# Fitting a nanobody to the regulator CdhR

The target was CdhR, an HTH-type transcriptional regulator from Amycolatopsis, possibly just one domain of it: MTTFLVSHRHNYWDVLQESVDLVPSRAIREATRLIESRPDHQHSVASLAHAVGVSVRVLERGFRRYLDITPHNYLRDVRLRRARQDLEVSVPDAVTVAEVARRHGFFHFGRFAATYRDRFDEAPSDTLRRAGELFG

The starting binder was this nanobody: QVQLVESGGGLVQAGGSLRLSCAASGSISLINIMGWYRQAPGKQRELVAAIIGGRRTFYADSVKGRFTISRDNAKNTVYLQMNSLKPGDTAVYYCNLLDIQGERGDNYWGQGTQVTVSS

The site was mostly helical. The nanobody's CDR1 lay against target Thr32, Tyr74 and Arg81, CDR2 against Leu22, Pro24 and Leu67, and CDR3 near Trp13 and Arg29. Numbering is sequential along each chain, rather than by an antibody scheme.

All structures and outcomes here are model predictions, and experiments might disagree. Each variant changed the nanobody and was compared with the reference, the best design up to then.

## Variant 1: p.Ile28Thr/p.Ile31Ser

In CDR1, Ile28 had no lasting contact, while Ile31 rested on target Arg29, Thr32 and Leu67. The variant was more likely to bind, by the model, and became the reference.

Thr28 grazed target Arg81 and Ser31 kept only Thr32. The pose shifted, and binder Ser29 gained hydrogen bonds to target Glu36 and Tyr74. Smaller, polar side chains may have helped the loop settle on this charged surface.

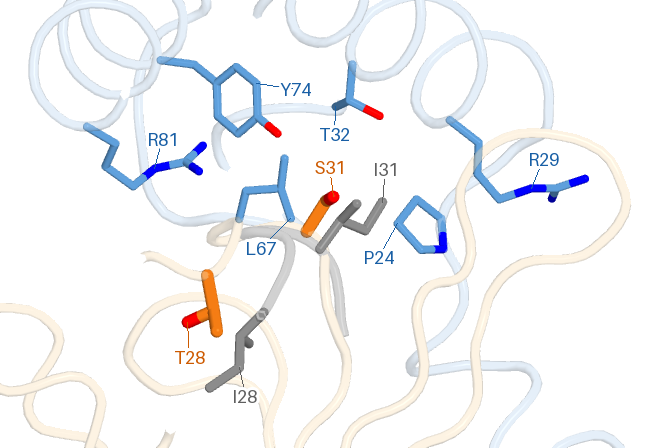
p.Ile31Ser and p.Ile28Thr near target Thr32, Leu67 and Arg81, with old side chains gray, new ones orange and target residues blue. These views use one predicted model apiece and draw its polar contacts as dashes; the text counts only contacts that most of the models share.

## Variant 2: p.Phe58Glu/p.Leu98Phe

Phe58 in CDR2 leaned on target Leu22, and Leu98 in CDR3 on target Tyr12. A large predicted loss followed.

The model could not place the nanobody reliably. Glutamate may have been repelled by nearby target Asp21, or the ring at 98 may have been too bulky.

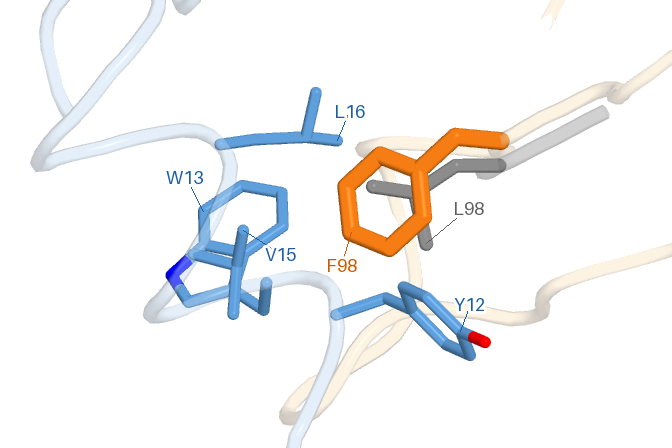
p.Leu98Phe beside target Tyr12, Trp13, Val15 and Leu16.

## Variant 3: p.Ser29Ala/p.Ile52Ala/p.Gly102Ser

Ser29 hydrogen-bonded to target Glu36 and Tyr74, Ile52 in CDR2 covered target Leu22, Pro24 and Leu67, and Gly102 in CDR3 was free. By the model, this variant was less likely to bind.

Both alanines only brushed the target, and Ser102 stayed free. Losing a hydroxyl and a hydrophobic contact together probably explains the result.

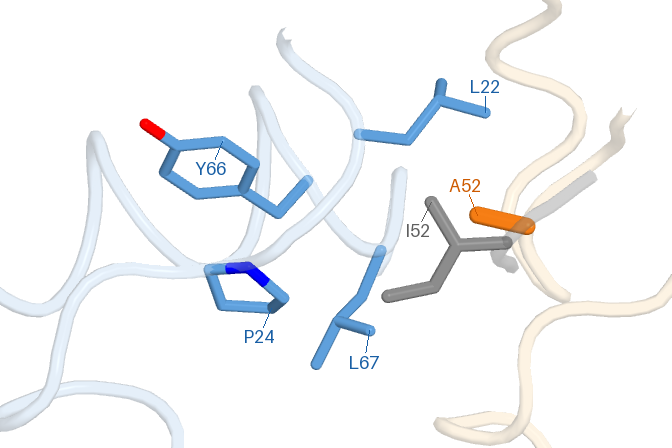
p.Ile52Ala among target Leu22, Pro24, Tyr66 and Leu67.

## Variant 4: p.Ile52Leu/p.Glu103Phe

Ile52 sat on that same hydrophobic patch, while Glu103 in CDR3 had no regular partner. The result was a predicted loss.

Leu52 kept the patch and added target Tyr66, and Phe103 found no partner. The contacts do not explain the decline.

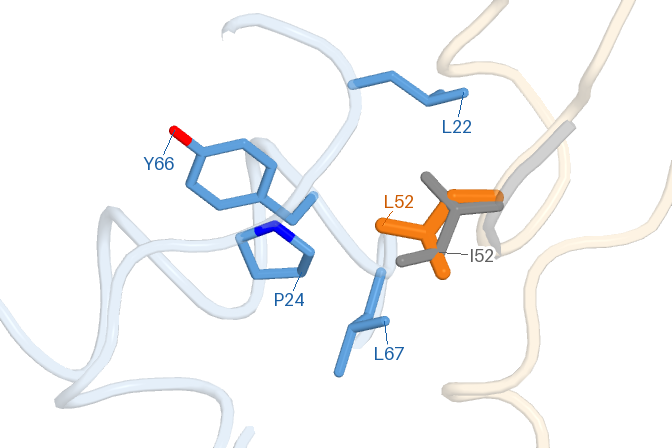
p.Ile52Leu against target Leu22, Pro24, Tyr66 and Leu67.

## Variant 5: p.Arg104Asp/p.Asn107Asp

In CDR3, Arg104 held nothing consistently and Asn107 skimmed target Tyr12. The model rated the variant far less likely to bind.

No dependable pose emerged. Such sparse contacts explain little, though extra negative charge may have unsettled an already acidic loop.

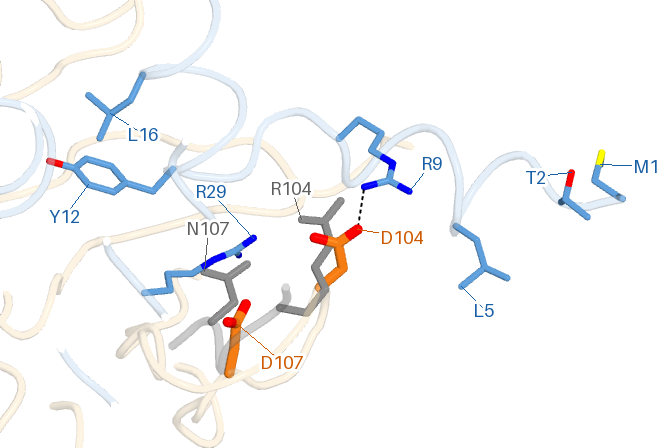
p.Arg104Asp and p.Asn107Asp, with target Arg9, Tyr12 and Leu16.

## Variant 6: p.Ser27Ala/p.Ile100Lys

Ser27 in CDR1 met target Arg81, and Ile100 in CDR3 lay on target Pro24 and Arg29. This pair brought a large predicted loss.

The pose moved. Ala27 lost contact, Lys100 reached target Tyr12, Trp13 and Tyr74, and binder Ser29 lost its hydrogen bonds. Lysine plausibly suited the spot beside a proline and a positive arginine poorly.

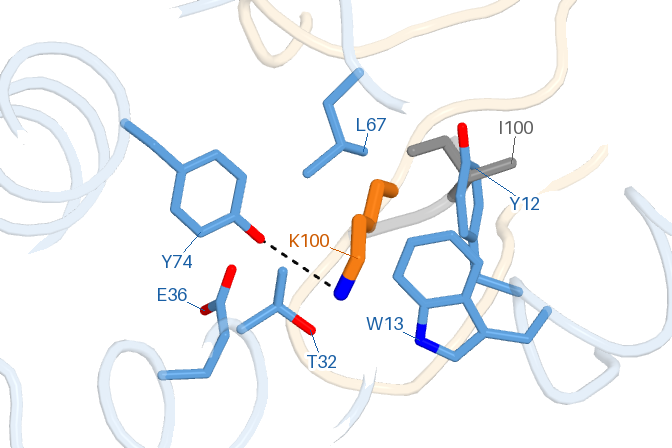
p.Ile100Lys near target Tyr12, Trp13 and Tyr74, with the old binder laid onto the new pose.

## Variant 7: p.Ser29Tyr/p.Arg55Lys/p.Arg104Pro

Ser29 bonded to target Glu36 and Tyr74, Arg55 in CDR2 formed a salt bridge with target Asp68, and Arg104 was unengaged. The combination gave a predicted gain and became the reference.

In a shifted pose, Tyr29 spread across target Glu36, Val78 and Arg81 and hydrogen-bonded to Arg82. Lys55 kept the salt bridge, Pro104 met target Trp13, and binder Ser31 now bonded to target Glu36. Tyrosine's broad ring and polar tip seem suited to this mixed surface, though the credit cannot be divided.

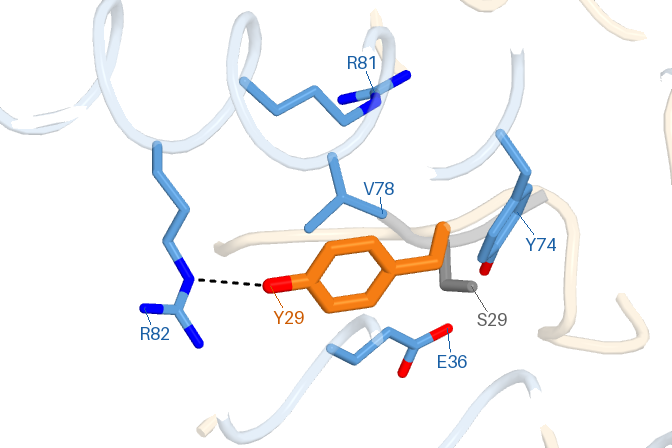
p.Ser29Tyr among target Glu36, Val78, Arg81 and Arg82.

## Variant 8: p.Leu30Asn/p.Ile52Met

Leu30 in CDR1 rested against target Tyr74, and Ile52 against target Pro24 and Leu67. Binding became much less likely, by the model.

The docking was uncertain. Asparagine may have covered the tyrosine ring poorly, or flexible methionine may have fitted less snugly than isoleucine.

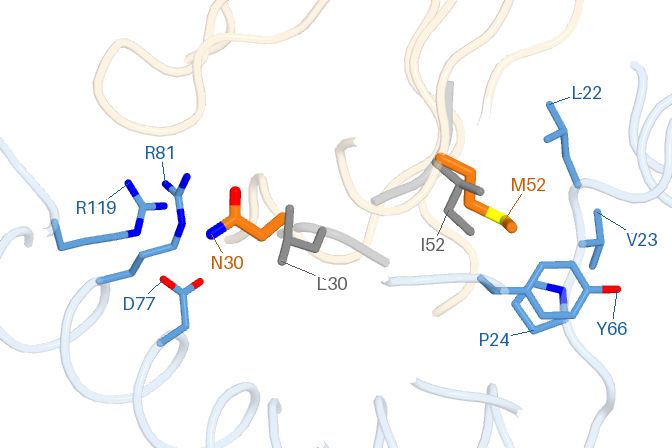
p.Ile52Met and p.Leu30Asn near target Pro24, Tyr66 and Arg81, with the variant laid onto the earlier pose.

## Variant 9: p.Tyr29Phe/p.Gln101Ile/p.Gly105Val

Tyr29 bonded to target Arg82. In CDR3, Gln101 hydrogen-bonded to target Thr32 and Glu36, and Gly105 grazed target Asn11 and Trp13. The predicted loss was large.

Phe29 kept the ring contacts, Ile101 touched target Arg33 and Glu36, and Val105 met target Trp13. The hydrogen bonds from 29 and 101 vanished, suggesting that packing could not replace them.

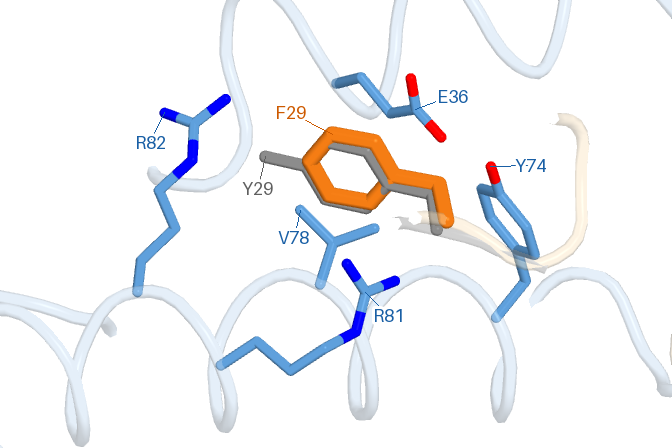
p.Tyr29Phe beside target Glu36, Val78, Arg81 and Arg82.

## Variant 10: p.Tyr29Thr/p.Gln101Leu

Tyr29 spanned target Glu36, Val78, Arg81 and Arg82, while Gln101 linked target Thr32 and Glu36. The model found this variant much less likely to bind.

Thr29 made only glancing contact, and Leu101 sat against its neighbors without hydrogen bonds. Binder Ser31 also lost its hold on target Thr32 and Glu36. The polar network there had apparently come apart.

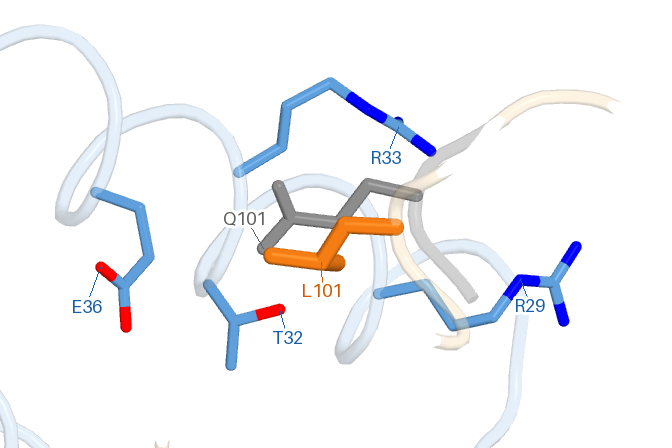
p.Gln101Leu facing target Thr32, Arg33 and Glu36.

## Variant 11: p.Tyr29Ser/p.Phe58Tyr/p.Gln101Ala

Tyr29 and Gln101 held those same partners, and Phe58 lay on target Val20 and Leu22. A predicted loss resulted.

Ser29 recovered its bonds to target Glu36 and Tyr74, Tyr58 kept only Val20, and Ala101 touched Thr32 and Glu36 without bonding. Serine's hydrogen bonds may have partly offset the missing ring and amide.

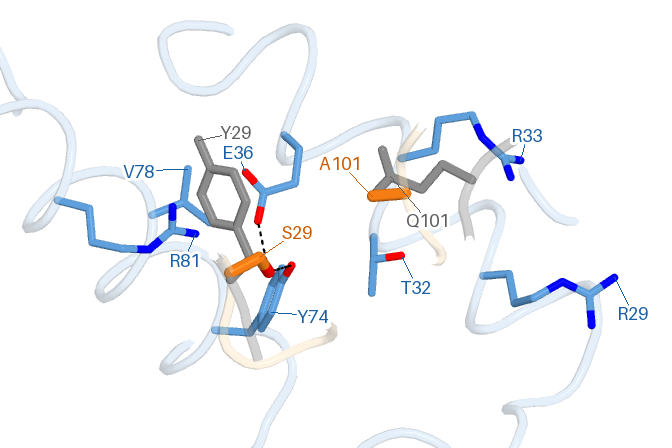
p.Tyr29Ser and p.Gln101Ala around target Thr32, Glu36 and Tyr74.

## Variant 12: p.Ala50Ser/p.Lys55Gln/p.Phe58Tyr

In CDR2, Ala50 skimmed target Leu22, Lys55 paired with target Asp68, and Phe58 covered target Val20 and Leu22. Together the changes produced a large predicted loss.

The model settled on no trustworthy arrangement. Neutral glutamine cannot form the salt bridge, and new hydroxyls beside a hydrophobic patch may also have cost something.

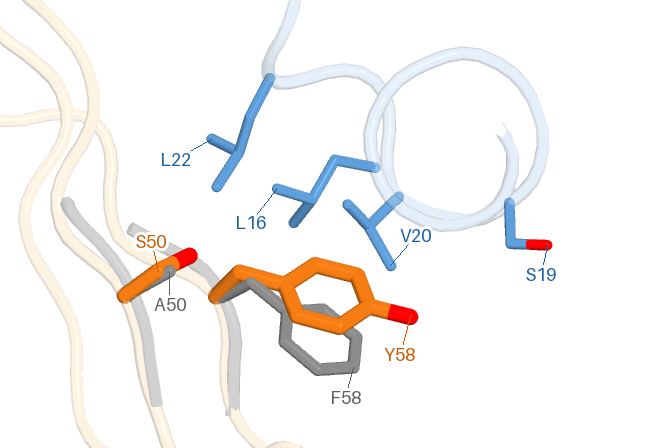
p.Phe58Tyr and p.Ala50Ser near target Ser19, Val20 and Leu22, with the variant laid onto the earlier pose.

## Variant 13: p.Thr28Asn/p.Gly53Glu

Thr28 bonded through its backbone to target Arg81, and Gly53 in CDR2 lightly met target Tyr66 and Leu67. By the model, binding was far less likely.

The pose was unreliable. Asparagine could in principle keep a backbone bond, so suspicion falls on glutamate, which may have crowded the target near acidic Asp68.

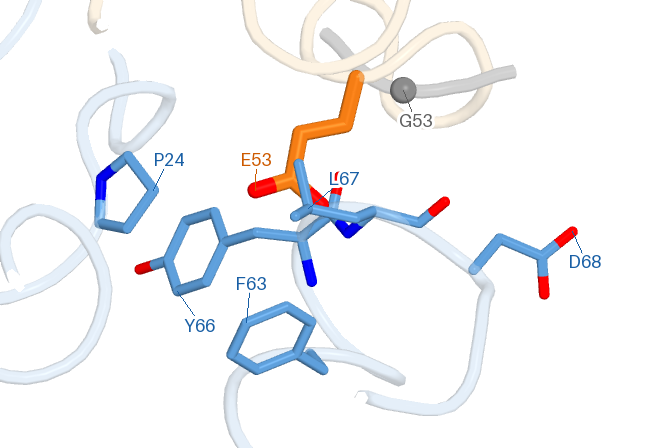
p.Gly53Glu by target Tyr66, Leu67 and Asp68, with the variant laid onto the earlier pose.

## Variant 14: p.Ile100Val/p.Gln101Arg

Ile100 touched target Trp13, Pro24 and Arg29, and Gln101 bonded to target Thr32 and Glu36. The variant was less likely to bind, by the model.

Shorter Val100 no longer reached target Pro24. Arg101 formed a salt bridge with target Glu36 but lost Thr32. The new charge pair apparently did not repay those losses.

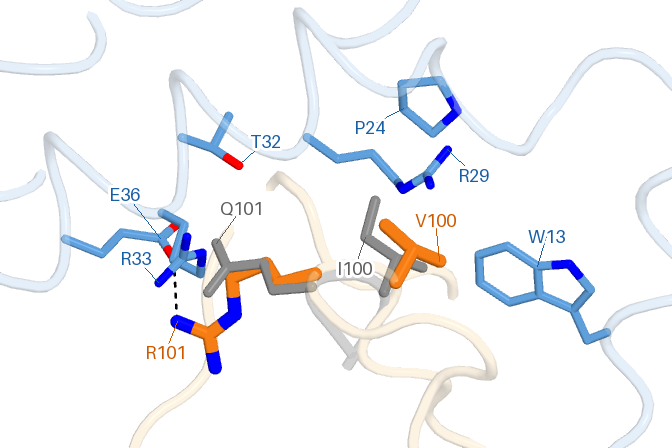
p.Ile100Val and p.Gln101Arg with target Pro24, Thr32 and Glu36.

## Variant 15: p.Phe58Ser/p.Gln101Asn

Phe58 rested on target Val20 and Leu22, while Gln101 bonded to target Thr32 and Glu36 and touched Arg33. The outcome was a predicted gain, making this the reference.

Asn101 preserved those contacts, and Ser58 kept target Leu22 while hydrogen-bonding to Asp21. The pose shifted, bringing the binder's framework Arg45 onto target His10, though binder Arg56 lost its salt bridge to target Asp21. Smaller side chains able to donate hydrogen bonds may have allowed a better seating.

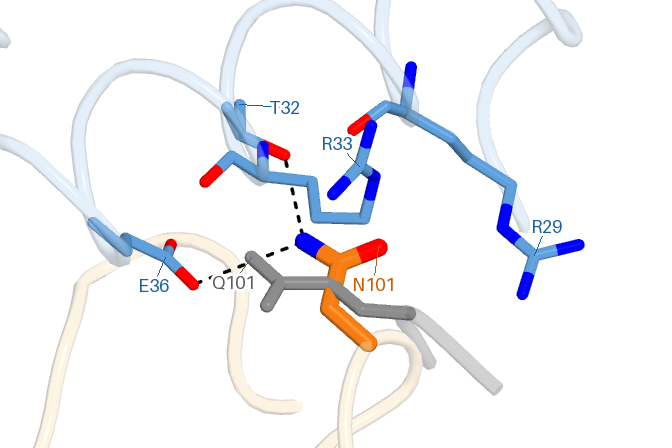
p.Gln101Asn beside target Thr32, Arg33 and Glu36.

## Variant 16: p.Gly53Val/p.Ile100Val

Gly53 lay close to target Tyr66 and Leu67. Ile100 touched target Pro24 and Arg29, with backbone bonds to Tyr12 and Arg29. The model predicted a large loss.

It found no convincing pose. Val100 had docked in variant 14, whereas neither replacement of Gly53 did, hinting that 53 has little room for a side chain.

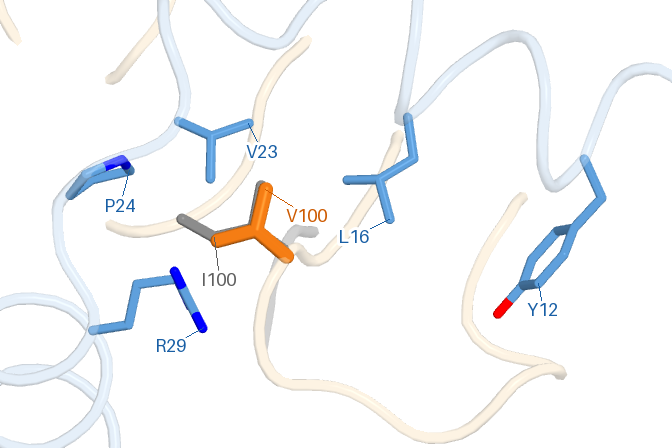
p.Ile100Val among target Tyr12, Pro24 and Arg29.

## What CdhR wants from a binder

The best design was variant 15, which also carried the changes from variants 1 and 7. By the model, it was far more likely to bind than the start, and its interface was confidently predicted.

Its sequence was: QVQLVESGGGLVQAGGSLRLSCAASGSTYLSNIMGWYRQAPGKQRELVAAIIGGKRTSYADSVKGRFTISRDNAKNTVYLQMNSLKPGDTAVYYCNLLDINGEPGDNYWGQGTQVTVSS

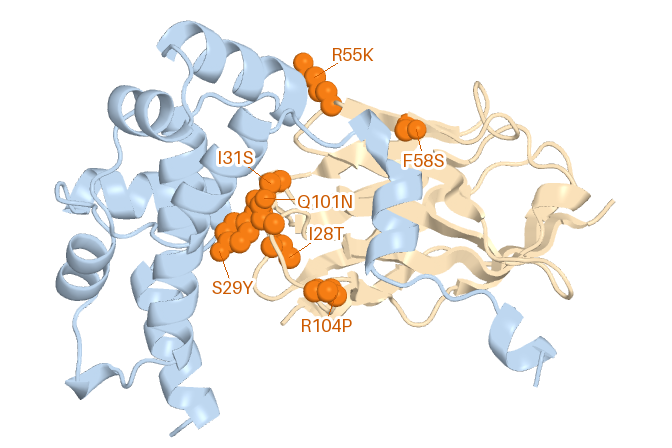
The final complex, with the target pale blue, the binder pale orange and side chains that differ from the start as orange spheres.

Because changes always came in groups, each preference is an inference. In CDR1, the predictions favored small polar residues at 28 and 31, leucine at 30 against target Tyr74, and tyrosine at 29, covering target Val78 and Arg81 while bonding to Arg82.

In CDR2, they favored isoleucine at 52 on target Leu22, Pro24 and Leu67, glycine at 53, a positive side chain at 55 near target Asp68, and serine at 58 beside target Asp21. In CDR3, they favored leucine at 98 against target Tyr12, isoleucine at 100 reaching target Pro24, and an amide at 101 bonding to target Thr32 and Glu36.

The predictions argued against adding acidic residues at 53, 58, 104 or 107, putting lysine at 100, and trading the hydrogen bonds at 29 and 101 for purely hydrophobic contact.